Aromatic rings and leucines share this binding site with arginines, lysines and aspartates, so a binder has to cover oily surface while making room for charged groups that are costly to pull out of water. The site belongs to a tetratricopeptide repeat protein from Acinetobacter, and the sequence shown may be just one domain of it.

Target sequence: MFKIHNLFDKFHLLVSDDQLPIQSTEAMDEFLEAQHYQDLLQQHPEQTLEYNYQRNALWNYLSAASRGYPEAQYQLALCYLHGQLGLKQDITQAKKWLELAASHGHLSAQQVLDHQFQQSYFS

The starting design is a 93-residue helical minibinder: EEEEEEEEEEEISDEDIKELVKYVLKLAKTNRKMRRALEVYFLVPDEELQKRLLEDFLIDFFAKYFGPYMSEKQREKIAKRLVERLAKELKAQ

Folding the sequences together gives this model.
């Protein structure tokens, strides 16, 4: 008879014994995975897989961006700027992520800020 | 003689879901994928998208680790209830 408490025991056994090292997943690997799913969207515009590819690309960009990976922060900002990967267009979120990427030295993010969001960021 | 193994689909209690929430939050302290899933939840300003992303993650997570022990229907049901409870707990601060 299946019971939820048996699930707790298996959760503990499987995850505790096989917990991932802090460095097992790198932001670059997540970024490359997101790029892979975006490439699949371009190669396979069929609607049956579109949702899965969009979801997986977005999830990987969000995860890598949260780690501080500048290229992922930049790509996430573009997704907000253009309403891609199932996101609604959100200029405020796009600017936020562009500023984070630029603060980490991302040149293209700084160029977009200068060109499209030119505000006094000196003060 | 025929023995029927009735796998009773016990209705999952609110207490069971509360315990699972506690376990998920504890796991997030040591499992980077679970922690990232919860962190991603807070990065998306669209509540409907937030819940959907986390639910899909939990379904895949349960399938990976508990596929032989849980049906697809059970994974979906538990994941949905778990997200609803997590959202409630996180809003309560």
């Amino acid at each position: 008879m299946f019971k939820i408490h048996n699930l707790f025991d298996k959760f503990h056994l499987l995850v505790s014994d096989d917990q991932l090292p802090i460095q097992s997943t790198e932001a670059m690997d997540e970024f490359l995975e997101a790029q892979h799913y975006q490439d699949l969207l371009q190669q396979h515009p069929e609607q049956t897989l579109e949702y899965n590819y969009q979801r997986n690309a977005l999830w990987n960009y969000l995860s890598a961006a949260s780690r501080g990976y500048p290229e992922a922060q930049y790509q996430l900002a573009l997704c907000y700027l253009h309403g891609q990967l199932g996101l609604k267009q959100d200029i405020t979120q796009a600017k936020k992520w562009l500023e984070l990427a630029a603060s980490h030295g991302h040149l293209s993010a700084q160029q977009v800020l200068d060109h499209q969001f030119q505000q006094s960021y000196f003060s | 003689e025929e023995e029927e193994e009735e796998e009773e689909e016990e209705e999952i209690s609110d207490e069971d879901i509360k315990e699972l929430v506690k376990y998920v939050l504890k796991l997030a302290k040591t499992n980077r994928k679970m922690r990232r899933a919860l962190e991603v939840y807070f990065l998306v300003p669209d509540e409907e998208l937030q819940k959907r992303l986390l639910e899909d993650f939990l379904i895949d997570f349960f399938a990976k680790y508990f596929g032989p022990y849980m049906s697809e229907k059970q994974r979906e049901k538990i994941a949905k209830r778990l997200v609803e409870r997590l959202a409630k707990e996180l809003k309560a601060q």

Every structure and every effect on binding described here comes from computational prediction, not measurement. Each step is compared with the working design, the best one up to that point. Substitutions are always in the binder, and target residues are identified as such.

The first step combines p.Arg32Glu and p.Leu43Ile in the binder's second helix. Arg32 rests against target Ile22, near the like charge of target Arg67, while Leu43 touches target Ser66 and Trp97. The pair is expected to hurt. The variant cannot be placed on the target with confidence, so there are no new contacts to interpret, and either substitution could be responsible.

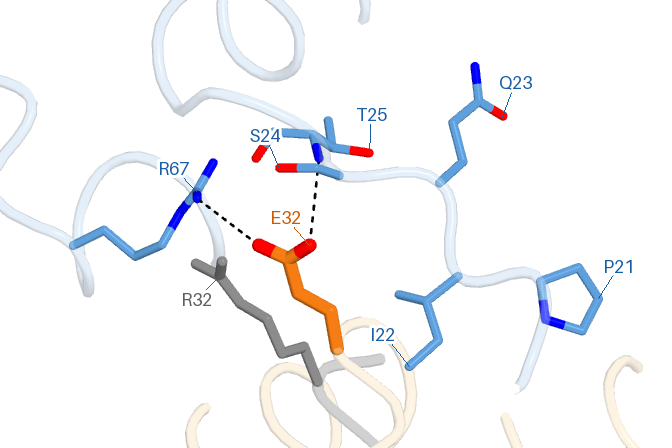
The p.Arg32Glu site with target Ile22 and Arg67 among its neighbours; in close-ups the old side chain is gray, the new one orange and the target's residues blue. Dashes in these pictures mark polar contacts in a single prediction; the text counts only contacts that most of the models share.

Next come p.Leu49Asn, in the third helix, and p.Tyr69Gln, in the loop after it. Leu49 only grazes target Leu58 and Leu87, and Tyr69 lies against target Lys10. The modelled interaction gets weaker, and the binding geometry becomes uncertain. Both positions trade nonpolar surface for an amide, which may be the cost, though their shares cannot be separated.

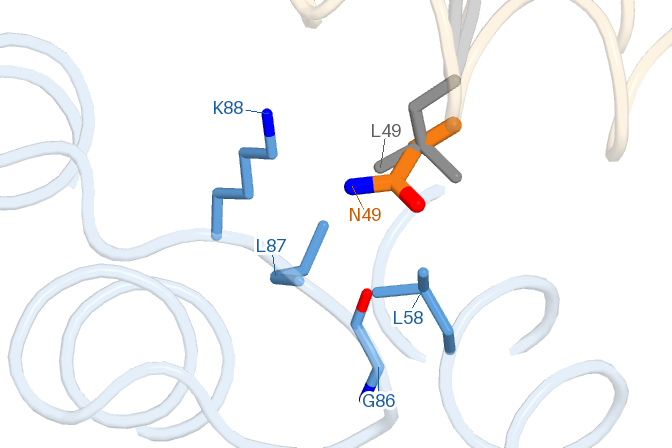
The p.Leu49Asn site with target Leu58, Gly86, Leu87 and Lys88.

With p.Phe66Leu, the third helix gives up a ring that meets target Leu7, Lys10, Phe11 and Leu14. The predicted interaction is about the same, and the working design stays. Leucine retains target Leu7 and Phe11 while small contacts shift elsewhere, suggesting that an aliphatic side chain can cover the important part of this patch.

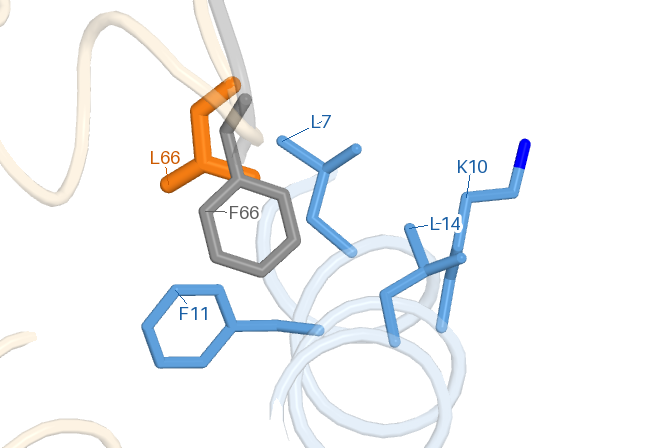
The p.Phe66Leu site with target Leu7, Lys10, Phe11 and Leu14.

The substitution p.Arg36Glu reverses a charge in the second helix, where Arg36 leans on target Trp59 and Arg67. The calculation disfavors it and finds no reliable arrangement for the complex. Removing a repulsion looks attractive on paper, but arginine's long side chain may supply contacts that matter more than the nearby like charge.

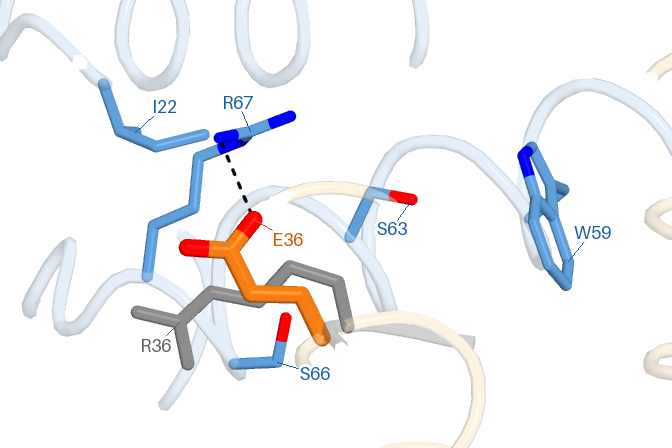
The p.Arg36Glu site with target Trp59, Ser63, Ser66 and Arg67.

In the following step, p.Asp16Ser alters a first-helix residue touching target Ile4, and p.Leu53Met a third-helix residue touching target Leu58. Together they make no appreciable difference to the modelled interaction and are set aside. Serine hardly reaches the target, whereas methionine extends to target Trp59 and Leu62 as well as Leu58. Gains and losses may simply cancel.

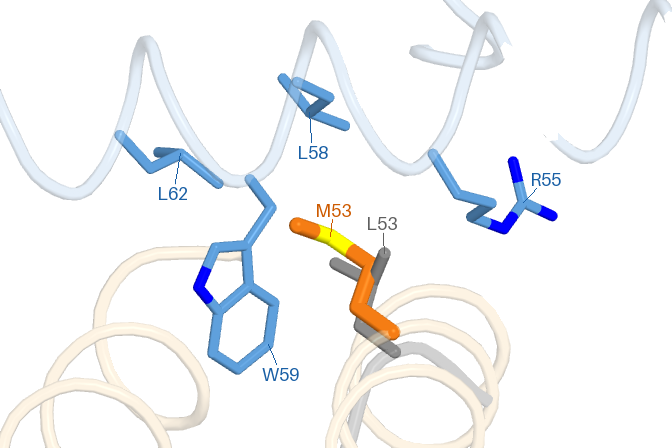
The p.Leu53Met site with target Arg55, Leu58, Trp59 and Leu62.

Then p.Tyr23Arg is paired with p.Phe66Met. Tyr23, in the first helix, contacts target Phe11 and His12 and hydrogen-bonds to the latter's backbone; Phe66 covers the patch around target Leu7 and Phe11. The calculation is indifferent, so neither is kept. Arginine lies along target Phe8 and Phe11 and bonds to the Phe8 backbone, apparently doing a job much like tyrosine's. Methionine holds on to target Leu7 and Lys10.

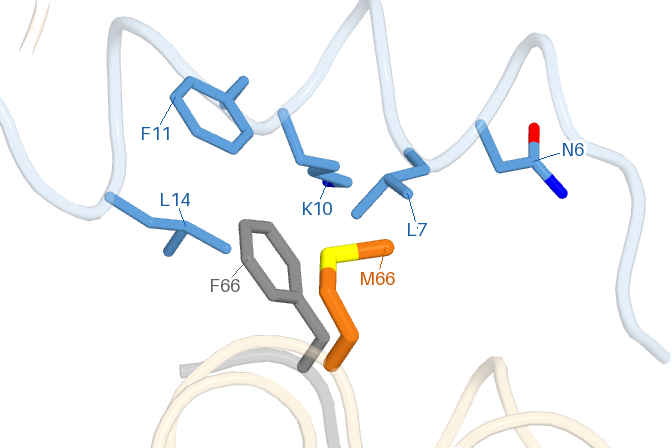
The p.Phe66Met site with target Leu7, Lys10, Phe11 and Leu14.

The same p.Tyr23Arg, again replacing the contacts with target Phe11 and His12, now accompanies p.Tyr69Leu, at the residue beside target Lys10. Predicted binding holds level, and the working design is unchanged. Arginine repeats its bond to the target Phe8 backbone, and leucine still meets target Lys10, so that contact does not seem to need a ring.

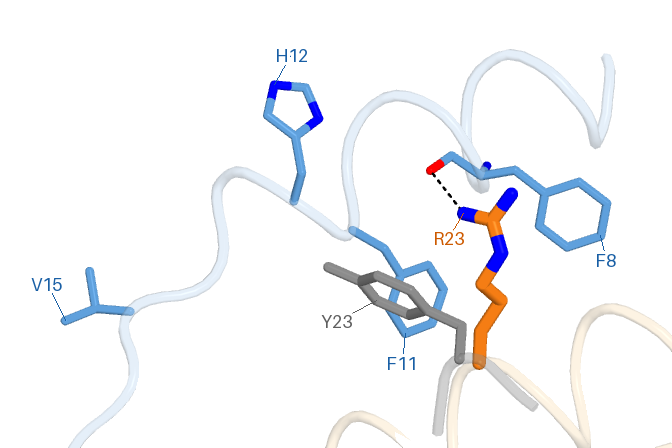
The p.Tyr23Arg site with target Phe8, Phe11, His12 and Val15.

On its own, p.Leu43Arg puts a charge where leucine sits against target Ser66 and Trp97. This is expected to hurt, and the variant has no dependable docking position. Arginine can stack on tryptophan, but this spot probably suits a compact nonpolar group better than a long, strongly hydrated one.

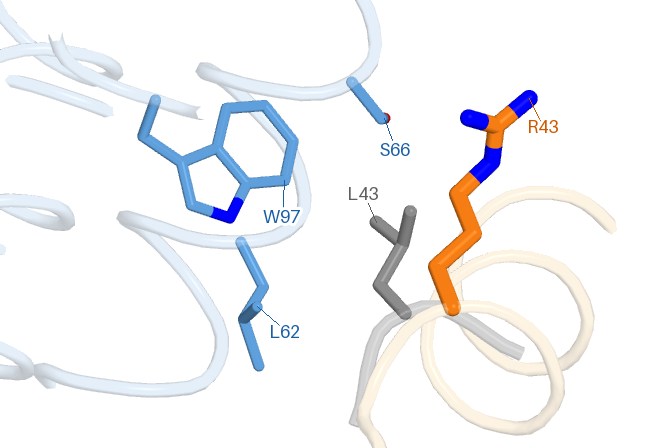
The p.Leu43Arg variant laid onto the earlier design's pose, with target Leu62, Ser66 and Trp97.

The substitution p.Val40Ile adds one carbon to a second-helix side chain touching target Leu62 and Ser63. The modelled interaction gets stronger, and this variant becomes the working design. Isoleucine keeps both contacts and reaches target Trp59, which binder Leu53 now touches too. The extra carbon probably fills spare room beside the tryptophan, burying more nonpolar surface without changing the side chain's character.

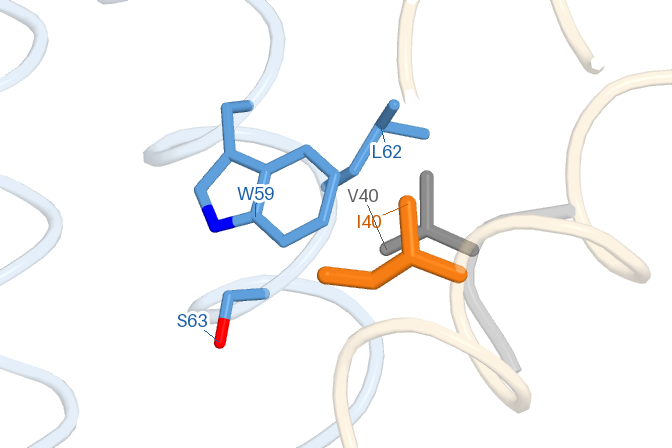
The p.Val40Ile site with target Trp59, Leu62 and Ser63.

From there, p.Phe61Val shrinks a third-helix residue contacting target Phe11 and Val15, while p.Met70Tyr enlarges a loop residue contacting target Phe2 and Leu7. The calculation strongly disfavors the pair and leaves the binder's position in doubt. A cavity at one site or crowding at the other could explain this.

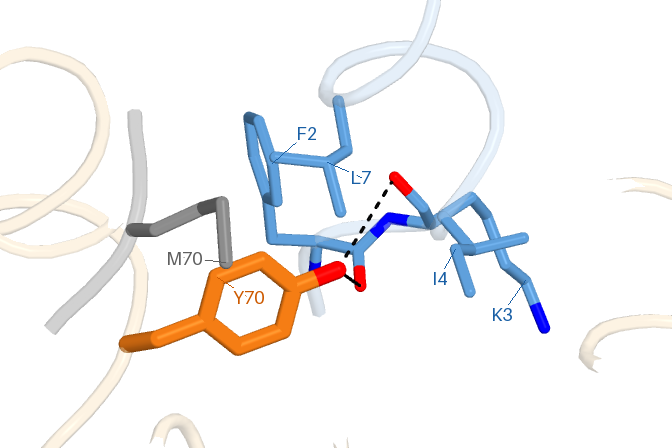
The p.Met70Tyr site with target Phe2, Lys3, Ile4 and Leu7.

Another step joins p.Glu3Ser, in a loop with no lasting target contact, to p.Leu53Arg, where leucine nestles against target Leu58 and Trp59. The modelled interaction gets much weaker, with no trustworthy placement. Position 53 is the likelier cause, though it is not tested alone: methionine is tolerated there, but arginine brings a charge onto hydrophobic surface near target Arg55.

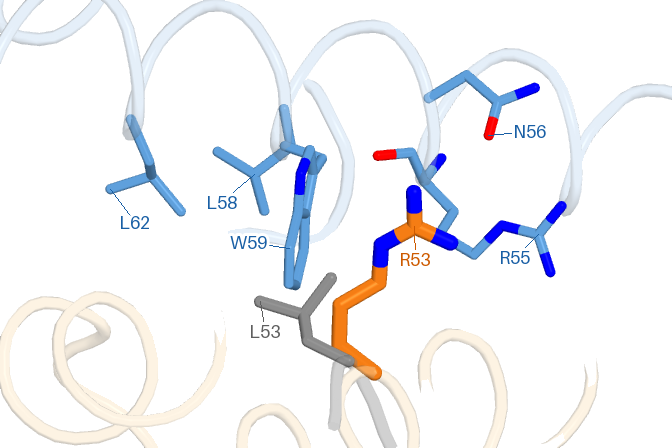
The p.Leu53Arg variant laid onto the earlier design's pose, with target Arg55, Leu58, Trp59 and Leu62.

The substitution p.Asp60Glu lengthens a third-helix acid that has no persistent target contact in the current working design. It is expected neither to help nor to hurt, and is not retained. Glutamate does form a salt bridge with target Arg55, but exposed ion pairs often gain little over the water they displace.

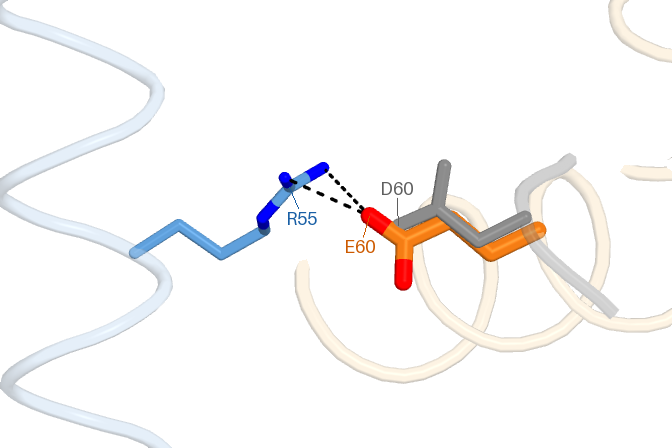
The p.Asp60Glu site with target Arg55.

Next, p.Leu49Ala trims a side chain now resting on target Leu58, and p.Tyr69Asp replaces the ring next to target Lys10. These are expected to hurt a great deal, and no convincing complex emerges. An acid might seem a natural partner for lysine, yet both pairings that strip nonpolar surface from positions 49 and 69 fare poorly, hinting that at least one position depends on it.

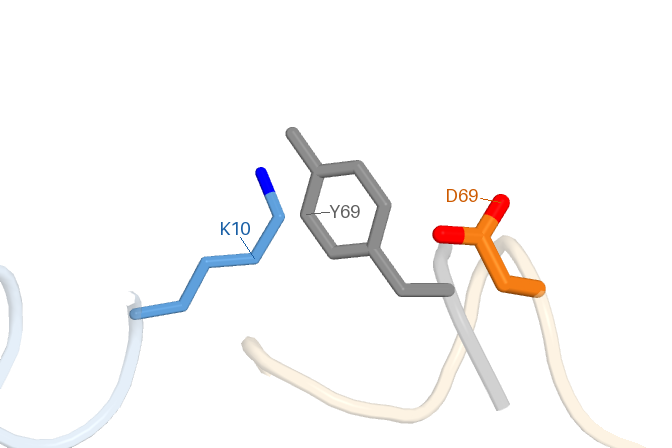
The p.Tyr69Asp variant laid onto the earlier design's pose, with target Lys10.

With p.Arg36Phe, a ring replaces an arginine that by now hydrogen-bonds to target Ser66 and the backbone of target Ser63, while lying against target Arg67. The modelled interaction gets weaker. Phenylalanine only touches target Ser66, and binder Ile40 loses target Ser63. Since glutamate is also disfavored here, the position probably rewards arginine's combination of reach and hydrogen-bond donors.

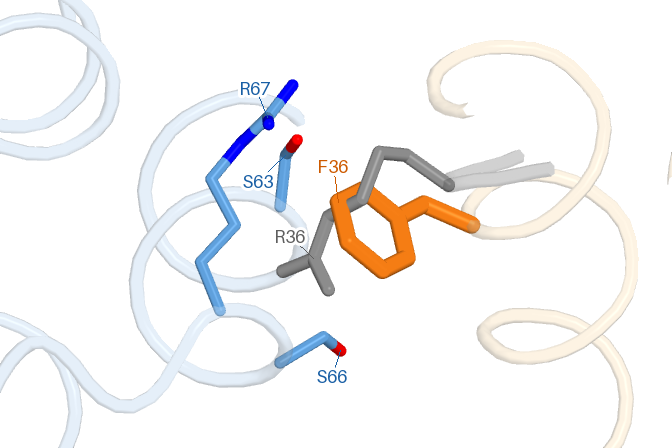
The p.Arg36Phe site with target Ser63, Ser66 and Arg67.

The next pair is p.Arg32Gln and p.Asp46Tyr. Arg32 contacts target Ile22 and hydrogen-bonds with the target loop at Asp17, Leu20 and Pro21; Asp46, in a binder loop, just brushes target Lys88. The combination is disfavored by the calculation. Tyrosine gains contacts with target Tyr80 and Asp90, including a hydrogen bond to the latter, but glutamine makes only glancing contact and binder Arg36 loses its hydrogen bonds. The loosened hold of the second helix may outweigh what tyrosine adds.

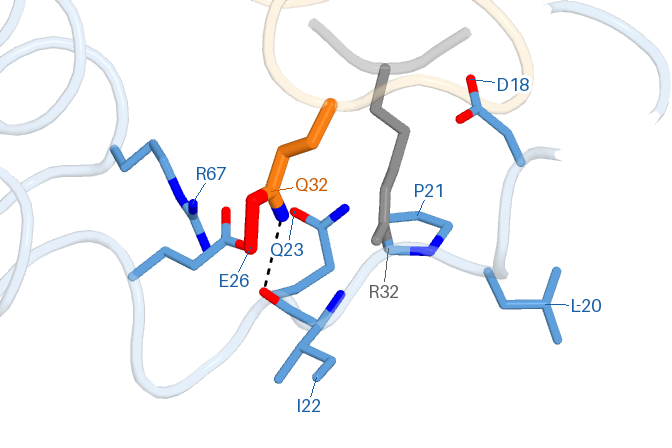
The p.Arg32Gln site with target Asp18, Leu20, Pro21, Ile22 and Arg67.

Now p.Arg52Glu changes a third-helix residue that touches and hydrogen-bonds to target Tyr51, and p.Tyr69Ile changes the neighbour of target Lys10. The pair is expected to help, and both enter the working design. Glutamate forms a salt bridge with target Arg55, while isoleucine settles against target Asn6 and Leu7. Swapping a like charge for an opposite one and improving the nonpolar fit are both plausible causes, and neither is isolated.

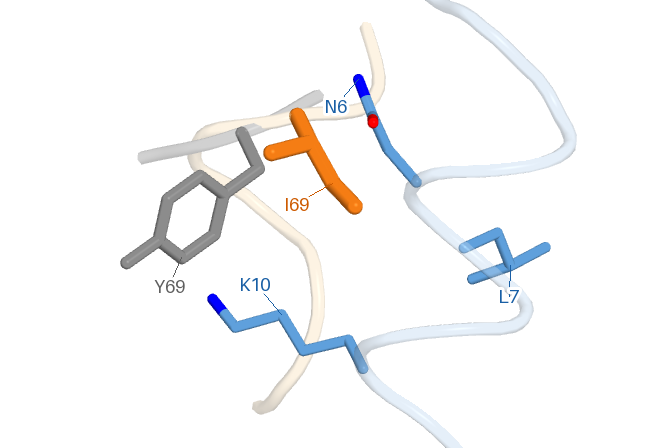
The p.Tyr69Ile site with target Asn6, Leu7 and Lys10.

On this background, p.Tyr23Arg is combined with p.Gln50Ala. Tyr23 now lies on target Phe8 and Phe11 without a hydrogen bond, and Gln50, in the third helix, makes no regular target contact. The calculation favors the pair, and both are carried forward. Arginine keeps the aromatic contacts and adds a bond to the target Phe8 backbone; alanine stays off the interface but may stabilize its helix. Earlier pairs containing this arginine were neutral, so it cannot take the credit alone.

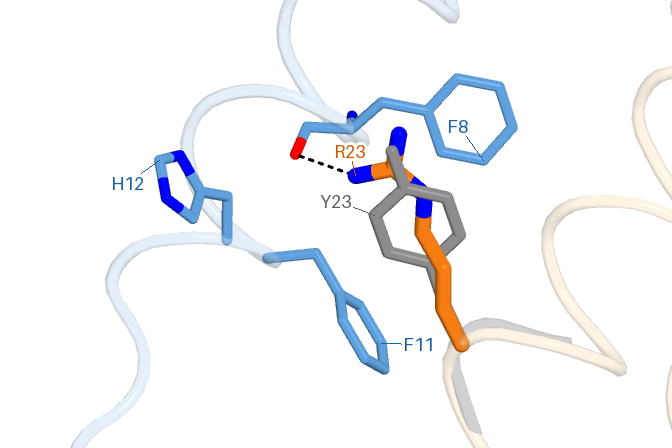
The p.Tyr23Arg site with target Phe8, Phe11 and His12.

The substitutions p.Ile40Gln and p.Gln74Glu follow. Ile40 sits among target Trp59, Leu62 and Ser63, and Gln74, in the fourth helix, touches target Phe2. The modelled interaction gets far weaker. Both new residues keep those neighbours, and glutamine even hydrogen-bonds to target Ser63, but binder Leu43 loses target Trp97 and contacts with target Ser16 and Asp17 slip. Burying an amide where added carbon is favored is a likely cost, although the new charge beside target Phe2 may contribute.

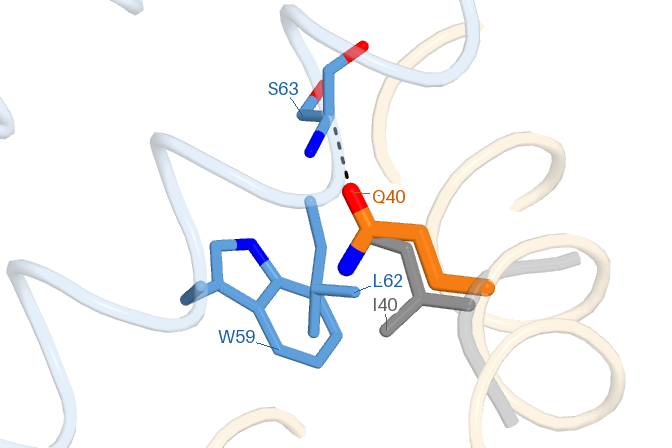
The p.Ile40Gln site with target Trp59, Leu62 and Ser63.

The best design overall therefore carries p.Tyr23Arg, p.Val40Ile, p.Gln50Ala, p.Arg52Glu and p.Tyr69Ile. Its interface is predicted with confidence, and its modelled interaction is far stronger than that of the starting design.

Final sequence: EEEEEEEEEEEISDEDIKELVKRVLKLAKTNRKMRRALEIYFLVPDEELAKELLEDFLIDFFAKYFGPIMSEKQREKIAKRLVERLAKELKAQ

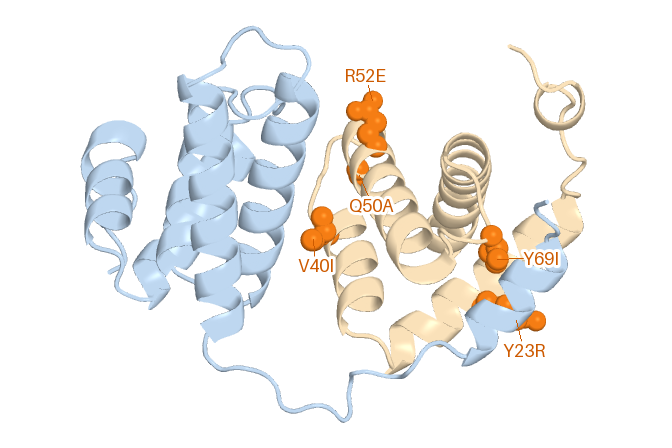
The whole final complex, with the target pale blue, the binder pale orange and the side chains that differ from the start as orange spheres.

For this target, the predictions favor nonpolar coverage of two patches. Around target Leu58, Trp59, Leu62 and Trp97, they favor isoleucine at binder position 40, leucine at 43 and 49, and leucine or methionine at 53. Along the target helix bearing Leu7, Phe8, Phe11 and Leu14, they favor hydrophobic residues at binder positions 61, 66, 69 and 70, with latitude at 66 and with tyrosine or arginine at 23. At the margins, they favor arginines at binder positions 32 and 36, which reach the target's backbone or serines, and glutamate at 52 facing target Arg55. Support is most direct for positions 36, 40, 43 and 66, which are each changed alone. The calculations argue against putting charges or amides into the nonpolar contacts, against removing an arginine merely because a like charge is near, and against assuming that one more salt bridge or hydrogen bond will strengthen the predicted interaction.